How does an antibody hold a surface that is partly oily and partly polar? The target, a response regulator from Flavobacterium, offers a helix bearing alanine, leucine and methionine beside loops with backbone polar groups and a lysine. A binder must cover the first without burying the second unpaired.

Target sequence: MQNHKNMQIALVDDDSDEATIFQIALELIGIDSKFNYYERAFDFLSHIENPKNSLPDIVFVDMKMPKISGQEMIAKIKENTRFDSIKAIIYTAHISEAQKLAMEAMGPYEFFIKPTELEDLIAMLKGIISNHK

Starting antibody Fv: VH: EVQLLESGGGLVQPGGSLRLSCAASGLTSGPSYSTWVRQAPGKGLEWVSGILDISDKTYYADSVKGRFTISRDNSKNTLYLQMNSLRAEDTAVYYCAKAELFDEENVYWGQGTLVTVSS VL: DIQMTQSPSSLSASVGDRVTITCRSSQGIYDHLAWYQQKPEKAPQSLIYAASNLVSGVPSRFSGSGSGTDFTLTISNLQPEDFATYYCQQLKSVPYTFGGGTKVEIK

All structures are predictions, and effects on binding are inferred from their computed interface scores, not measured. Residues are numbered sequentially along each chain. Each design edits the current lead, initially the starting Fv, and is compared with it.

## Design 1

What does VH G30Q do in CDR-H1?

Result: The design ranks level with the current lead. The glycine has no steady target contact, while glutamine packs against target E72 and hydrogen-bonds to it. That bond may merely replace one with water, and the edit is not kept.

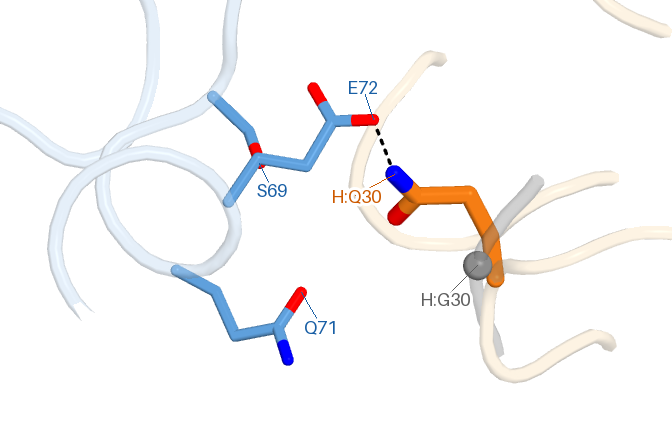
VH G30Q near target S69, Q71 and E72, with old side chains in gray, new ones in orange and target residues in blue. Each close-up shows one of several predicted models, with close polar atoms joined by dashes; the text follows the consensus of the predictions, so the two can differ.

## Design 2

How does VH F102G + VL Y30D fare?

Result: It is far inferior by the score, with no reliable binding pose predicted. In the current lead, VH F102 of CDR-H3 rests on target M63, Q99, A102, M103 and M106, and VL Y30 of CDR-L1 lies against target H94. Both rings go at once, so either loss could be responsible.

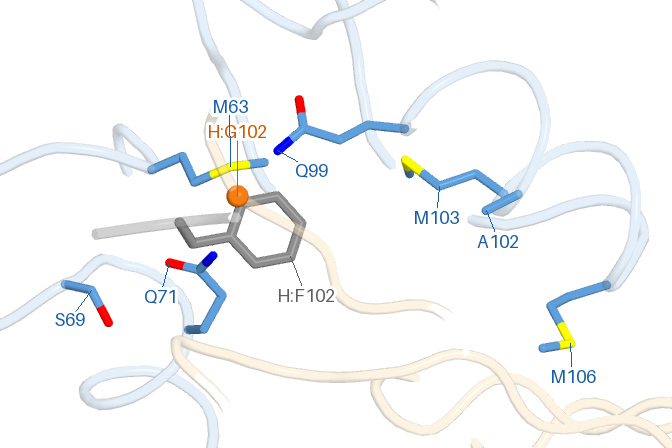
VH F102G with target M63, Q99, A102, M103 and M106.

## Design 3

Does VH I54V, in CDR-H2, change the ranking?

Result: The score is essentially unchanged, and the current lead stays. Isoleucine covers target A102, A105 and M106. Valine, one carbon smaller, lets go of A105 but holds the other two, which appears to be enough.

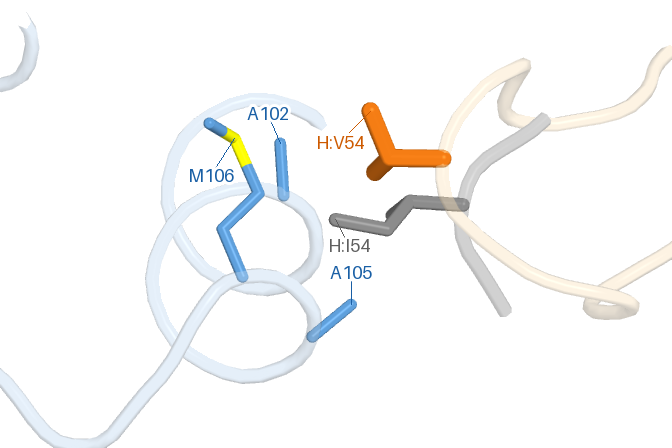
VH I54V beside target A102, A105 and M106.

## Design 4

What follows from VH F102H + VL Y30L?

Result: The pair ranks far lower, and the model cannot place the antibody with confidence. Histidine keeps a ring at VH 102, but a smaller, polar one that may suit the target's methionines poorly. Leucine also replaces the tyrosine against target H94, so the effects cannot be separated.

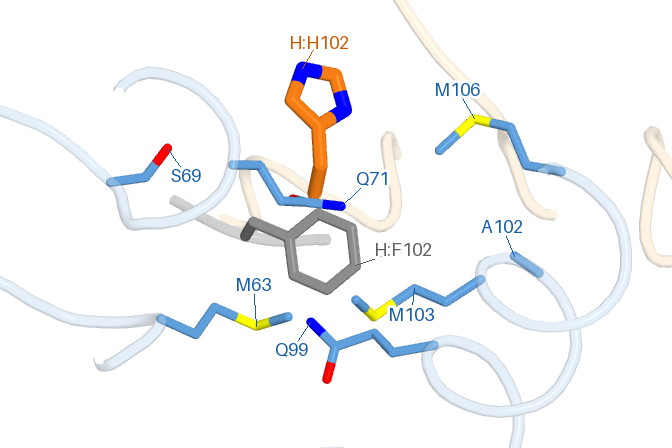
VH F102H among target M63, Q99, A102, M103 and M106.

## Design 5

And VH F102L on its own?

Result: This design also ranks far lower, without a dependable pose. Here the change at VH 102 is isolated, and hydrophobicity alone does not suffice. Phenylalanine's broad, flat ring probably fits among target M63, M103 and M106 in a way that branched leucine cannot.

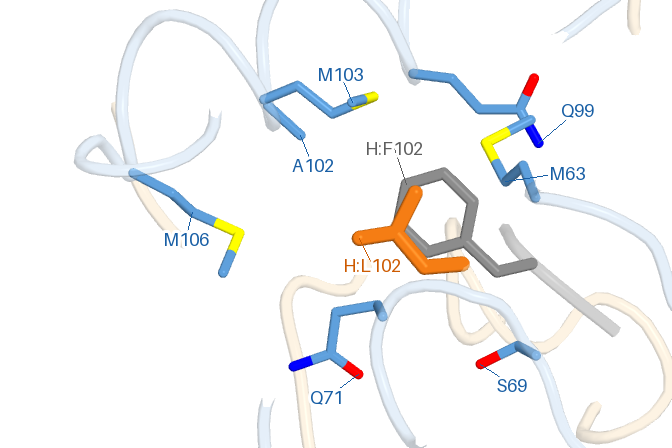
VH F102L facing target M63, Q99, A102, M103 and M106.

## Design 6

Where does VH K57E + VH L101E rank?

Result: Far lower than the current lead, with no trustworthy pose. VH K57 in CDR-H2 ordinarily packs on target L101. VH L101 in CDR-H3 touches target A98 and Q99 and makes a backbone hydrogen bond to Q99. Carboxylates are costly to strip of water, which could hurt at either position.

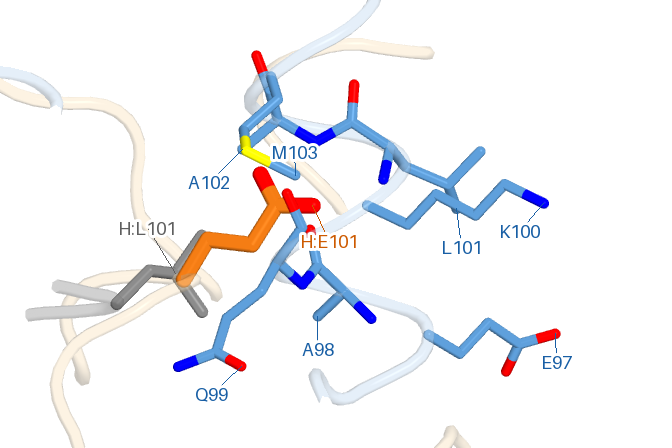
VH L101E, laid onto the earlier design's pose, with target E97 through M103.

## Design 7

What happens with VH F102H + VL D31E?

Result: By the score it is far inferior, and the pose is again uncertain. VL D31 in CDR-L1 has no steady target contact in the current lead. Given design 5, losing the phenylalanine is the likelier cause, though the glutamate is not tested alone.

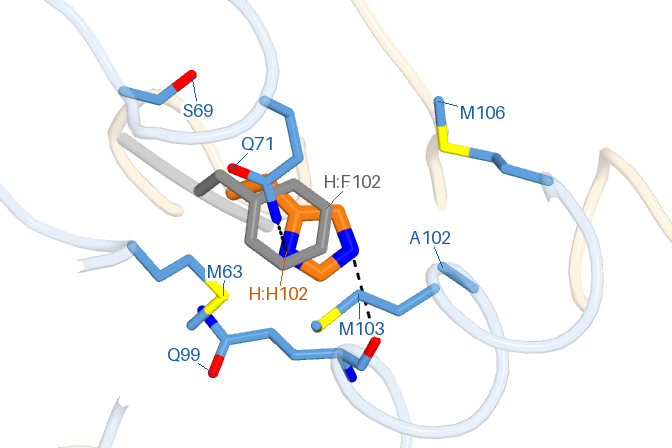
VH F102H near target M63, Q71, Q99, A102, M103 and M106.

## Design 8

How does VL H32Y + VL K92N compare?

Result: It is superior by the score and becomes the current lead. In CDR-L1, VL H32 bonds to the backbone of target H94 and packs on I95 and S96. Tyrosine extends the packing to target K64 and H94, and hydrogen-bonds to the backbone of H94, I95 and S96 as well as to H94 and Q99. A larger ring with a hydroxyl seems well suited to this polar loop.

In CDR-L3, VL N92 retains the lysine's backbone bond to target E97. Elsewhere, VL D31 gains a salt bridge with target K64, and VH L101 stops packing on target Q99. The contacts point toward the tyrosine, but neither edit is isolated.

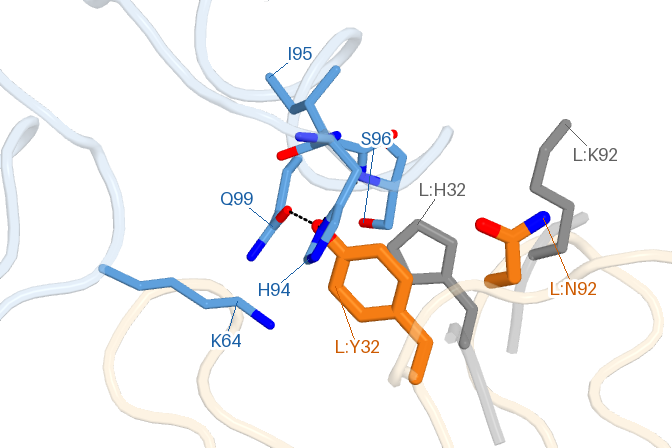
VL H32Y + VL K92N with target K64, H94, I95, S96 and Q99.

## Design 9

What is the effect of VH L101P + VH F102M?

Result: The design ranks far lower. Proline preserves the backbone bond to target Q99 and packs on A98 and Q99. Methionine reaches target M63, Q71, Q99 and M103 but misses A102 and M106, which phenylalanine covers in the current lead. VH I54 also slips off target A102. A flexible chain may be a poor substitute for the ring, though proline could also strain the loop.

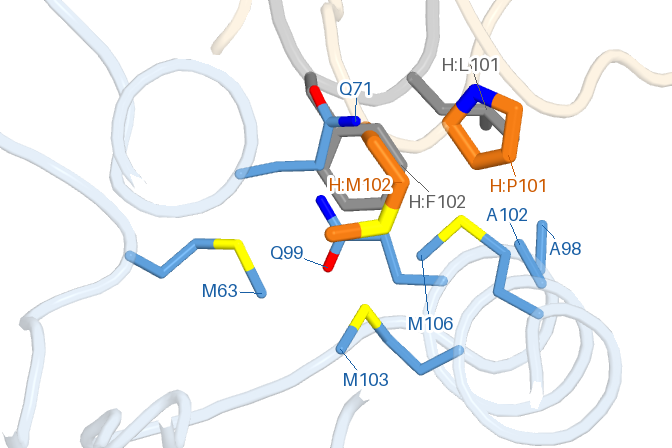
VH L101P + VH F102M with target M63, Q71, A98, Q99, A102, M103 and M106.

## Design 10

Does VH I54L + VH Y59E shift the score?

Result: It is about even with the current lead, which stays. Leucine keeps target M106 but loses A102 and A105. VH Y59 only grazes target L101, and glutamate makes no steady contact. These edges of CDR-H2 appear tolerant.

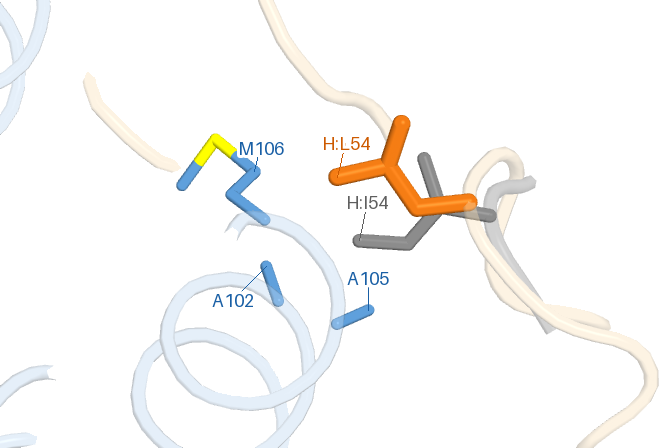
VH I54L next to target A102, A105 and M106.

## Design 11

What comes of VH L52T + VH I54T?

Result: This pair is inferior by the score. VH L52 in CDR-H2 packs on target L101 and A102, whereas threonine has no steady contact there. VH T54 holds only target M106, which VH F102 now loses. Small polar side chains probably leave the oily helix poorly covered. Design 10 tolerates similar contact losses at VH 54, hinting that VH 52 matters, but not proving it.

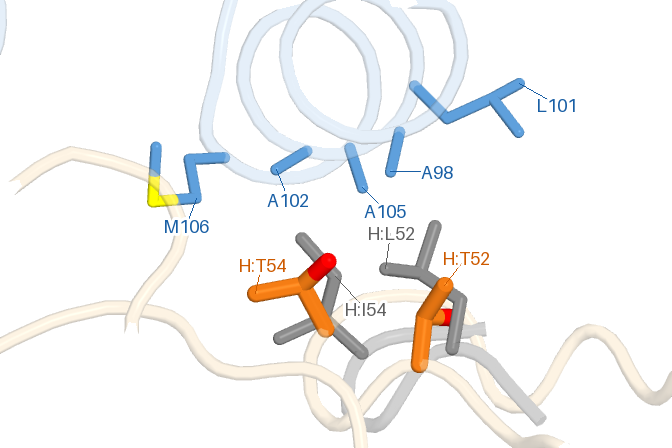
VH L52T + VH I54T along target A98, L101, A102, A105 and M106.

## Design 12

How does VH I54V + VH L101I do?

Result: It ranks higher, and both edits join the current lead. Valine this time covers target A102, A105 and M106, just as isoleucine does. VH I101 keeps the backbone bond to target Q99 and extends packing from A98 to Q99 and A102, although VH F102 loses target M106. Since VH I54V is neutral on the starting design, a closer fit of VH I101 is a plausible explanation, but it is not tested alone.

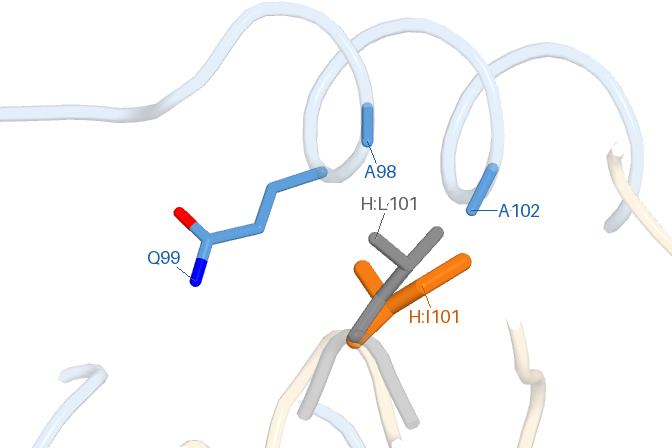
VH L101I against target A98, Q99 and A102.

## Design 13

What does VH L52I + VL Y30H bring?

Result: The ranking barely moves, and neither edit is kept. VH I52 stays on target L101 and trades A102 for A98, while VL H30 packs on target H94 as tyrosine does. VH D103 comes close to the like-charged target E72, which might offset a small gain.

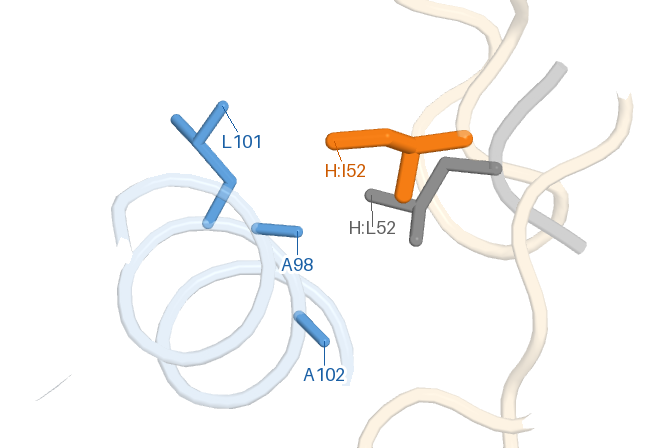
VH L52I beside target A98, L101 and A102.

## Design 14

What about VL P95H, in CDR-L3?

Result: The design is superior by the score and takes over as the current lead. Neither proline nor histidine touches the target steadily, so direct contact does not explain this. The neighboring VL V94 now packs on target E97 and A98, while VL S93 leaves E97. Replacing the rigid proline may let the loop settle differently.

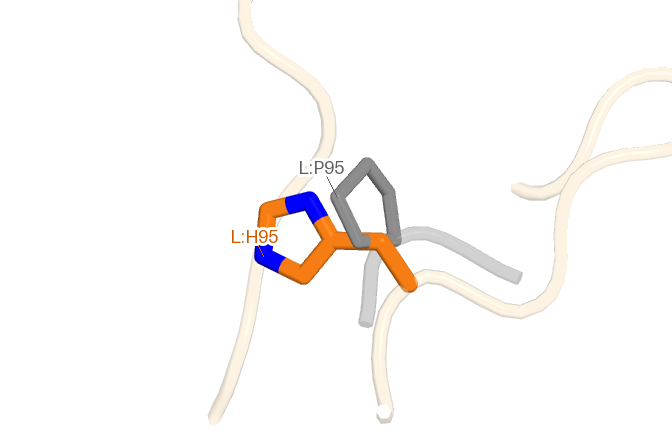
VL P95H, with no target residue close enough to be drawn.

## Design 15

How does the current lead respond to VL D31R?

Result: The edited design ranks lower and is set aside. Aspartate forms a salt bridge with target K64, whereas arginine finds no steady contact. Reversing the charge removes that pairing and may also repel the lysine.

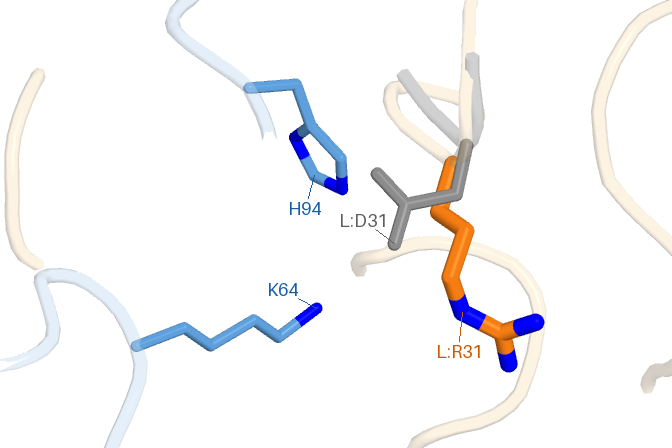
VL D31R near target K64 and H94.

## What the predictions favor

The best overall is design 14, carrying VH I54V + VH L101I + VL H32Y + VL K92N + VL P95H. It ranks far higher than the start, with a confidently predicted interface.

Final Fv: VH: EVQLLESGGGLVQPGGSLRLSCAASGLTSGPSYSTWVRQAPGKGLEWVSGILDVSDKTYYADSVKGRFTISRDNSKNTLYLQMNSLRAEDTAVYYCAKAEIFDEENVYWGQGTLVTVSS VL: DIQMTQSPSSLSASVGDRVTITCRSSQGIYDYLAWYQQKPEKAPQSLIYAASNLVSGVPSRFSGSGSGTDFTLTISNLQPEDFATYYCQQLNSVHYTFGGGTKVEIK

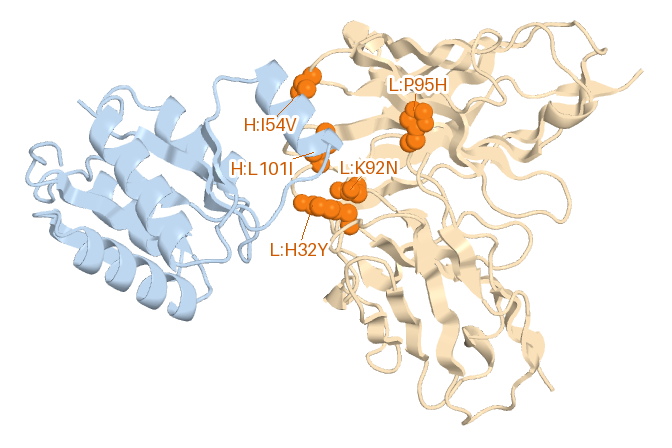
The final complex, with the target in pale blue, the binder in pale orange and side chains that differ from the start as orange spheres.

Against the target's helix, the predictions favor a phenylalanine at VH 102, packed on target M63, Q71, Q99, A102 and M103. Around it they favor aliphatic side chains: isoleucine at VH 101 on target A98 and Q99, leucine or isoleucine at VH 52 on target L101, and valine, isoleucine or leucine at VH 54 toward target M106.

On the polar side, they favor tyrosine at VL 32 along target H94 to S96 and an acid at VL 31 for target K64, which also pairs with VH E104. Tyrosine or histidine at VL 30 covers target H94. VL N92 and V94 use their backbones to bond with target E97, and histidine is preferred to proline at VL 95.

The predictions argue against replacing VH F102, placing acids at both VH 57 and 101, putting threonines at both VH 52 and 54, or turning VL 31 positive.